# Recognition of a Streptomyces DUF3558 protein by a nanobody

The target is a DUF3558 domain-containing protein from Streptomyces. Its site comprises an alanine-rich helix and nearby strands and loops bearing aromatic and charged side chains.

Target sequence: MVMSACSNGNGEGEKKYTVPSALCEIKADPKLIDPFLPGGDSLAVKSSNPNGGTKRCDVTVDGKIAVREILVWWGDRETVATVAAAYAKTDDGKVTDDERYLYSGVGAVGKTSEACKSTEHPDQDLYGVVQVFAAGRSDPEAMKELIAAYIQGLEASAECG

Starting nanobody: QVQLQESGGGLVQPGGSLRLSCAASGRTISIDIMSWFRQAPGKEREFVAVANWRRGKTFYADSVQGRFTVSRDDAKNTVYLQMNSLKPEDTAVYYCAIIEVFEDSPDEEYWGQGTQVTVSS

Predicted complex (target, then binder):
């Protein structure tokens, strides 16, 4: 918890950066990401496309990765549990009753709605993955909120158009 | 840094079998998670199998369930995909992948270059 009065001299974990309201063109809520970000002087966002069905968005603080958001196309018969088995930080998570989300304290997988379609991926569903790399930032309830917001952002993005 | 290399692909008749290998090199590692994907010409990449040995879970795509099996040899840092009762629909380039990111090298997913499997009468 950071008091605003300590911003002027605080090298003790204060966040001297501003989280953008969009990360790699996906609408973001800085309040939902903030619990997973460490103190530091600078924040950078880097996008990459490691393969033809995956886009990654890395949030770094002082040159070290803190949070990764991934959008990935998987087959239309898969589940959040299947996807989570392939990614770090998500393989110990709990599945929500509607089976749309799987989350742990440090990672999550979500599945977009059936309305999310792509002509480039006609037989696939879009999944979102969140991975937290910053130490000491485990928070399952915050992660559940974050993955839900990320999926809403994906559904509103050009990826689902 | 990790390098993945698939091998064992080839031409086989329907009903036949092949075993694909995925060898990991570059660093001393223990393979806890390995995924297999495939891509046929003109089609999207699709999931085939994932084995998560850290949690004792393995999942297969419905189209290969009961016919394909993933296993590993820790001493060789090698993962296998045993493919039995092959069908023409299994024709594709098969890729192995480690999508889990190592804490000290979080920048990359690791993918092999692929091996062609062709099932043709």
């Amino acid at each position: 918890m950071v008091m605003s009065a300590c911003s002027n001299g605080n090298g003790e974990g204060e966040k001297k950066y501003t989280v953008p309201s969009a990360l790699c063109e996906i609408k973001a809520d800085p309040k939902l990401i903030d619990p997973f970000l460490p103190g530091g002087d600078s924040l950078a966002v880097k996008s990459s496309n490691p393969n033809g069905g995956t886009k990654r968005c890395d949030v770094t603080v002082d040159g070290k990765i803190a949070v990764r958001e991934i959008l990935v196309w998987w087959g239309d018969r898969e589940t959040v549990a299947t996807v989570a088995a392939a990614y770090a930080k998500t393989d110990d998570g709990k599945v929500t009753d509607d089976e749309r989300y799987l989350y742990s304290g440090v990672g999550a997988v979500g599945k977009t709605s059936e309305a999310c379609k792509s002509t480039e991926h006609p037989d696939q569903d879009l999944y979102g993955v969140v991975q937290v790399f910053a130490a000491g930032r485990s928070d399952p309830e915050a992660m559940k909120e974050l993955i839900a917001a990320y999926i809403q952002g994906l559904e509103a993005s050009a990826e689902c158009g | 840094q990790v390098q993945l290399q698939e091998s064992g692909g080839g031409l086989v008749q329907p009903g036949g079998s092949l075993r694909l290998s995925c060898a990991a090199s570059g660093r001393t590692i223990s393979i806890d998670i390995m995924s297999w994907f495939r891509q046929a010409p003109g089609k999207e990449r699709e999931f085939v199998a994932v084995a998560n040995w850290r949690r004792g879970k393995t999942f297969y795509a419905d189209s290969v369930q009961g016919r394909f099996t993933v296993s590993r040899d820790d001493a060789k840092n090698t993962v296998y995909l045993q493919m039995n009762s092959l069908k023409p629909e299994d024709t594709a380039v098969y890729y192995c992948a480690i999508i889990e990111v190592f804490e000290d090298s979080p920048d990359e997913e690791y993918w092999g270059q692929g091996t062609q499997v062709t099932v043709s009468s």

The structures and binding effects described here, however plausible, are computed rather than measured. Numbering is sequential along each chain and follows no antibody scheme. Each variant is made from, and compared with, the best design so far, called the template.

## 1. I33F

With I33F, the binder is predicted to underperform the template. Ile33, in CDR1, rests against Ala86 of the target helix, whereas phenylalanine only grazes target Ala85, Tyr87 and Asp91. The larger, flat ring apparently fits less well than the branched aliphatic chain.

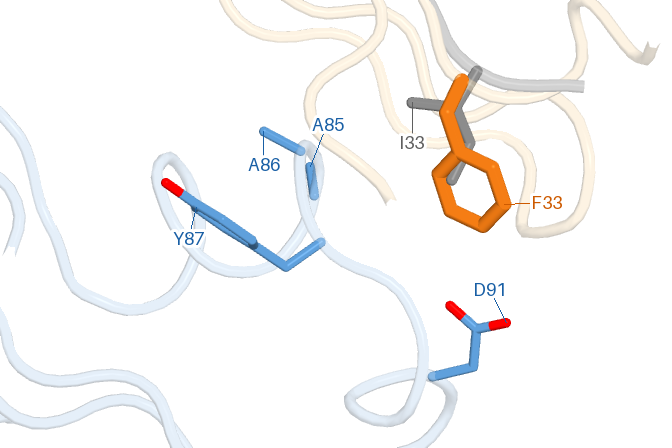
I33F beside target Ala85, Ala86, Tyr87 and Asp91, with the old side chain gray, the new one orange and target residues blue. Only one of the repeated predictions is pictured each time, with dashes for its possible hydrogen bonds; a bond that most other predictions lack is treated as absent in the text.

## 2. I33E

With I33E, the nanobody likely ranks far below the template as a binder. No reliable pose emerges, but a carboxylate is presumably a poor replacement for isoleucine against the methyl group of target Ala86.

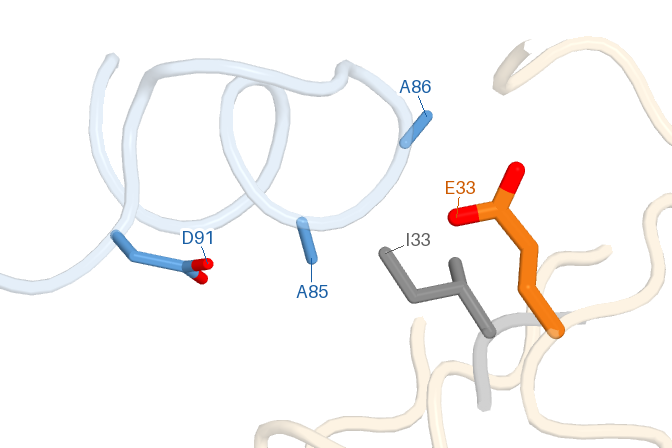
I33E near target Ala85, Ala86 and Asp91.

## 3. R54K, E100V and V101Q

Carrying R54K, E100V and V101Q, the binder forms an interaction predicted to roughly match the template's. In CDR2, the salt bridge from Arg54 to target Asp91 fades to a marginal lysine contact. In CDR3, position 100 releases target Ala88, while position 101 moves to it from target Phe133. Other contacts also shift, so individual effects cannot be separated. The template is retained.

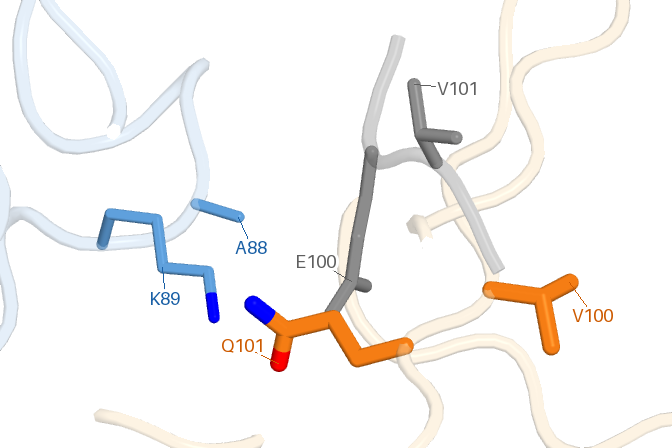
V101Q and E100V near target Ala88 and Lys89, with the old binder superposed on the new pose.

## 4. E108Q

With E108Q applied, binding is presumably reduced. This CDR3 residue only skims target Arg56, whether charged or neutral. Elsewhere, binder Asn52 loses its hydrogen bond to target Asp91, but the local contacts offer no clear explanation.

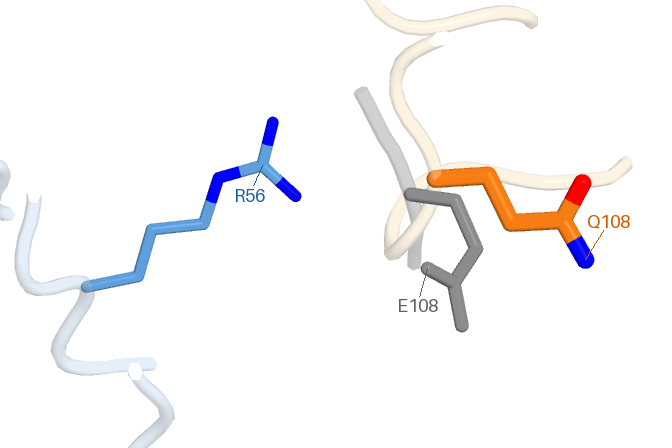
E108Q beside target Arg56.

## 5. N52H

When N52H is modeled, the complex is greatly destabilized. Asn52, in CDR2, hydrogen-bonds to the target's Ala85 backbone and to Asp91. The histidine variant cannot be placed with confidence; its ring may be too bulky for a position that suits a short amide.

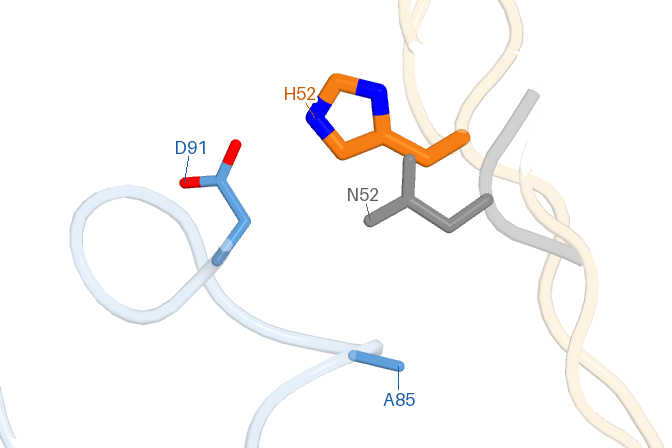
N52H with target Ala85 and Asp91.

## 6. N52Q

The binder is changed by N52Q, and a large impairment of binding is predicted. Glutamine keeps the bond to the target's Ala85 backbone but not the one to Asp91, and binder Arg54 loses its salt bridge to that aspartate. Contacts with target His121 and Ala88 also lapse. Since the amide is conserved, the extra length is the likely cause.

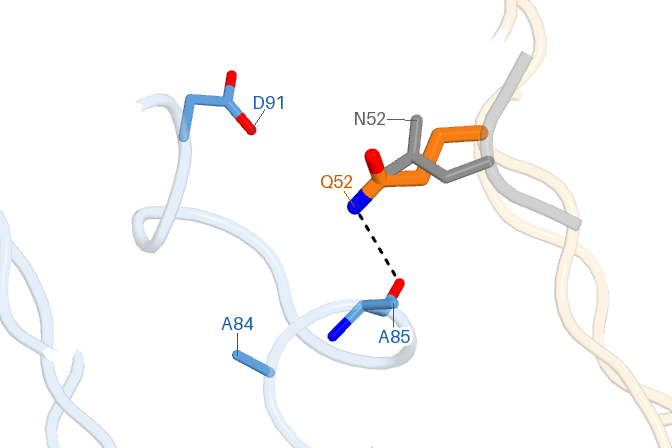
N52Q with target Ala84, Ala85 and Asp91.

## 7. E100D

Assessed with E100D, the binder is expected to fall short of the template. Glu100 lies against target Ala88; aspartate keeps that contact, bonds to the Ala88 backbone and touches target Tyr87. Binder Asn52, however, loses its bond to target Asp91. A richer set of local contacts need not improve the whole interface.

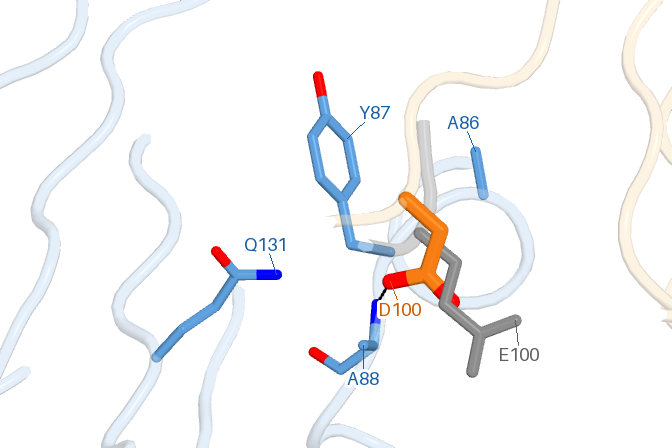
E100D among target Ala86, Tyr87, Ala88 and Gln131.

## 8. R55L, E100P and P106R

With R55L, E100P and P106R, the binder likely ranks far below the template. In CDR2, leucine forfeits the salt bridges from Arg55 to target Asp91 and Asp92. In CDR3, Pro100 scarcely reaches target Ala88, and Arg106 abandons the proline's contacts with target Ile65 and Arg68. Binder Phe37 also leaves target Trp74. The losses are widespread, and no single edit can be blamed.

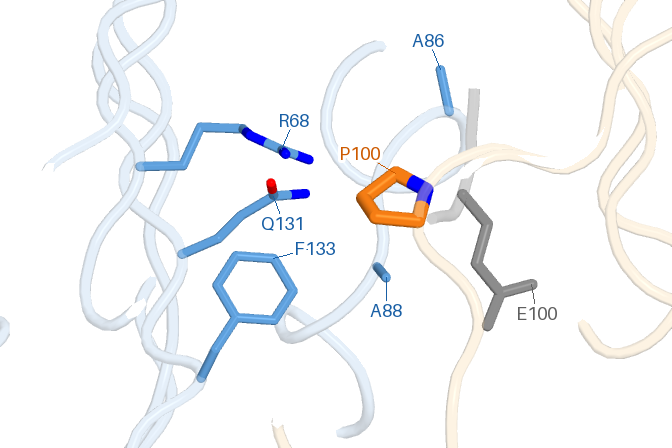
E100P with target residues including Ala88, Gln131 and Phe133.

## 9. S30R, S105E and E108Q

Carrying S30R, S105E and E108Q, the binder forms an interaction predicted to be far stronger than the template's. Position 30, in CDR1, has no lasting target contact before or after. In CDR3, Glu105 brushes target Phe133 where serine had no stable partner, and Gln108 loses its faint contact with target Arg56.

Binder Asn52 gains packing against target Ala85, while CDR3 gives up contacts at Ile99, Glu100 and Asp107. These changes do not explain so large a gain. The variant becomes the template, with all three edits carried forward.

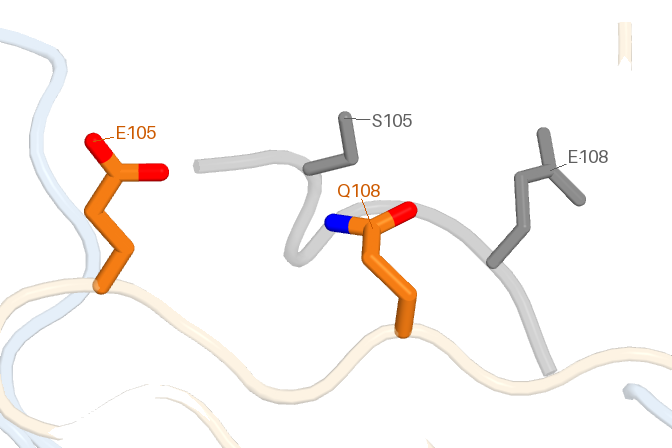
E108Q and S105E, with the old binder superposed on the new pose.

## 10. P106F

With P106F applied, binding is presumably maintained. Binder Pro106 touches target Ile65, and phenylalanine extends this to target Asp58, Arg68 and Phe133. There appears to be room for a ring, though covering charged groups may offset the added packing. Proline stays in the template.

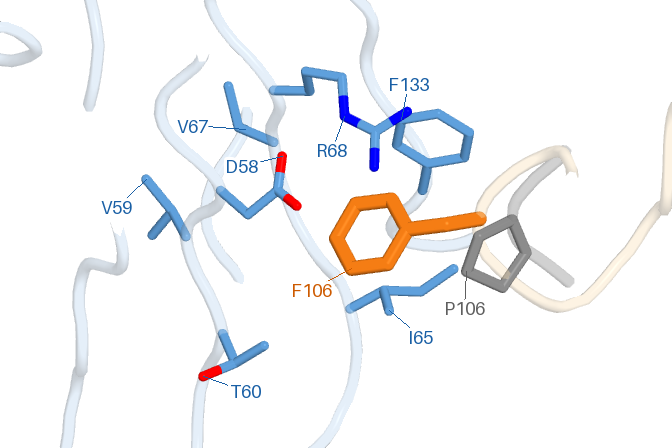
P106F with target residues including Asp58, Ile65, Arg68 and Phe133.

## 11. V101N

When V101N is modeled, the complex is destabilized. In the present template, binder Val101 sits against target Ala88, which asparagine hardly reaches. Lost packing is a plausible cause. Polarity alone is less convincing, since the longer glutamine reaches Ala88 in variant 3, albeit alongside other edits.

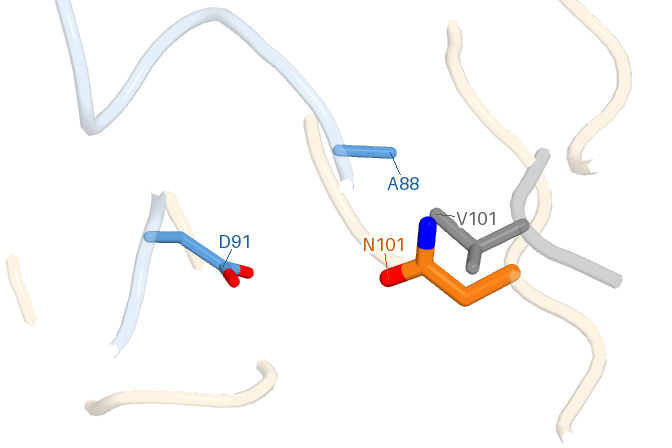
V101N near target Ala88 and Asp91.

## 12. Q108E

The binder is changed by Q108E, with essentially no net effect on predicted binding. Neither side chain holds a target contact, and Gln108 is kept. This reversal suggests that the gain in variant 9 comes from S30R, S105E or both. Set beside variant 4, it also suggests that the preference at a position depends on the surrounding sequence.

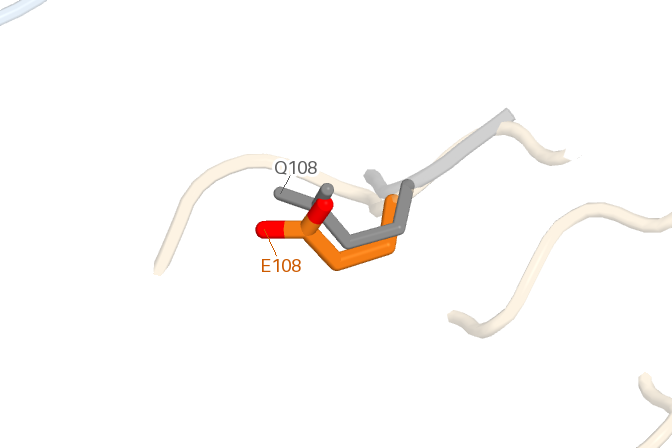
Q108E, with no target residue near enough to be drawn.

## 13. R54G, R55L and F59Y

With R54G, R55L and F59Y, all in CDR2, the binder is predicted to perform far worse than the template. The salt bridges from both arginines to the target's acidic loop vanish, although Leu55 still touches Asp91 there. Binder Asn52 also loses its bond to that residue. Tyr59 preserves the phenylalanine's contacts with target Ala81, Thr82 and Ala85, so suspicion falls on the arginine replacements, though neither is isolated.

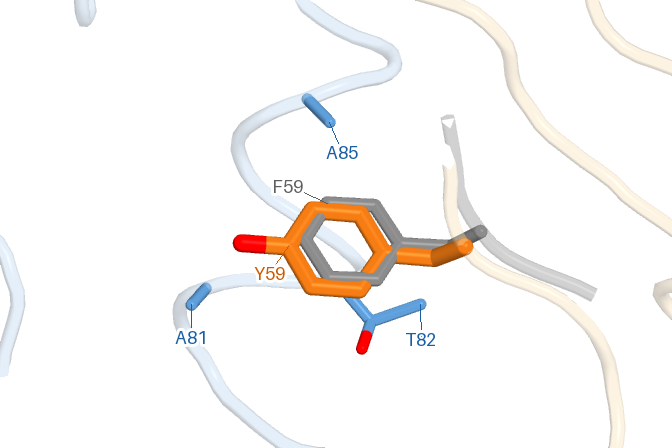
F59Y against target Ala81, Thr82 and Ala85.

## 14. V50E, F59W and I99M

With V50E, F59W and I99M, the binder likely ranks far beneath the template. Before the edits, Val50 in CDR2 covers target Ala85 and Ala86, binder Phe59 lies along the same helix, and Ile99 in CDR3 grazes Ala86. The variant has no dependable pose. A charge against the alanines or crowding by the larger ring could be responsible, but the edits cannot be disentangled.

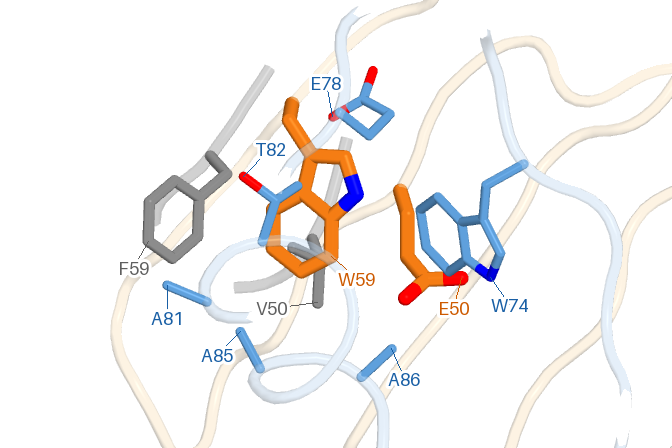
F59W and V50E with target Trp74, Glu78, Ala81, Thr82, Ala85 and Ala86.

## 15. R55W

Carrying R55W, the binder forms an interaction computed to be stronger than the template's. Tryptophan gives up the arginine's salt bridges but still lies against target Asp91 and Asp92, and it also reaches target Ala81, Ala84, Ala85 and Leu102. Burying this nonpolar patch under the broad indole probably outweighs the loss of the ion pairs.

Elsewhere, binder Glu44 gains a hydrogen bond to target His121. Binder Asn52 loses its bond to Asp91, which is thus apparently dispensable here. This variant becomes the template.

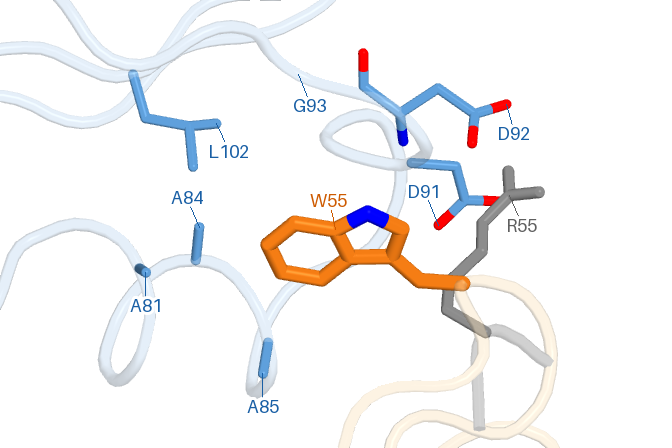
R55W with target residues including Ala81, Ala84, Ala85, Asp91, Asp92 and Leu102.

## 16. W55Y, F59Q and D107M

With W55Y, F59Q and D107M applied, binding is presumably much reduced. Binder Tyr55 retains only target Asp91 and Asp92, and binder Gln59 only target Thr82. In CDR3, position 107 trades target Ala88 for Phe133. Binder Asn52 regains its bond to Asp91, while binder Glu44 loses its bond to target His121. Uncovering the helix alanines is a reasonable explanation, though each edit's share is unknown. The template stands.

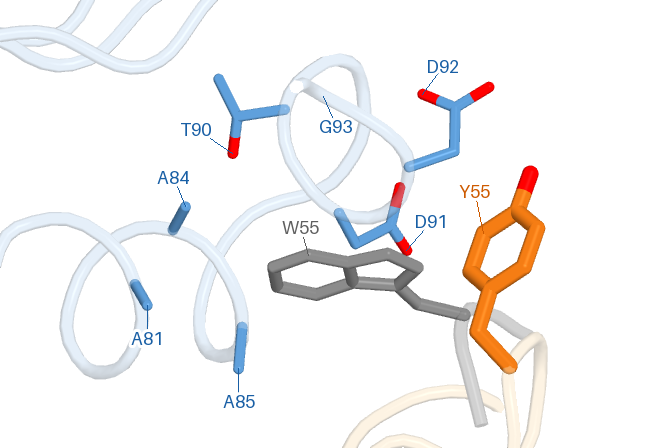
W55Y with target residues including Ala81, Ala84, Ala85, Asp91 and Asp92.

## What the target asks of a binder

The best design is variant 15, which carries S30R, R55W, S105E and E108Q. It is predicted to bind far better than the starting nanobody, through a confidently modeled interface.

Final sequence: QVQLQESGGGLVQPGGSLRLSCAASGRTIRIDIMSWFRQAPGKEREFVAVANWRWGKTFYADSVQGRFTVSRDDAKNTVYLQMNSLKPEDTAVYYCAIIEVFEDEPDQEYWGQGTQVTVSS

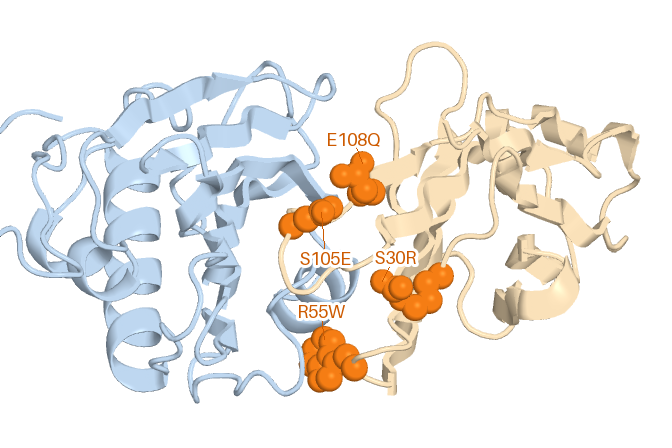
The final complex, with the target pale blue, the binder pale orange and side chains that differ from the start as orange spheres.

The predictions favor a nonpolar cover over the target helix from Ala81 to Ala86. The binder supplies it with branched aliphatic residues, Ile33 and Val50, and aromatic ones, Trp55 and Phe59. Its short Asn52 amide bonds to the helix backbone, and its Arg54 pairs with target Asp91, although a variant containing lysine there is tolerated. In the framework, which is never edited, Phe37 and Phe47 meet target Trp74, Glu44 bonds to target His121, and Asp62 pairs with target Arg77.

The predictions also favor keeping binder Arg30 and Glu105, for reasons the contacts do not reveal, and prefer valine to asparagine at 101. Extra CDR3 contacts at 100 or 106 bring no computed benefit. The changes they disfavor are a ring or negative charge at binder position 33, a larger residue at 52, and combinations that uncover the target's alanines or give up salt bridges to its acidic loop without new packing in return.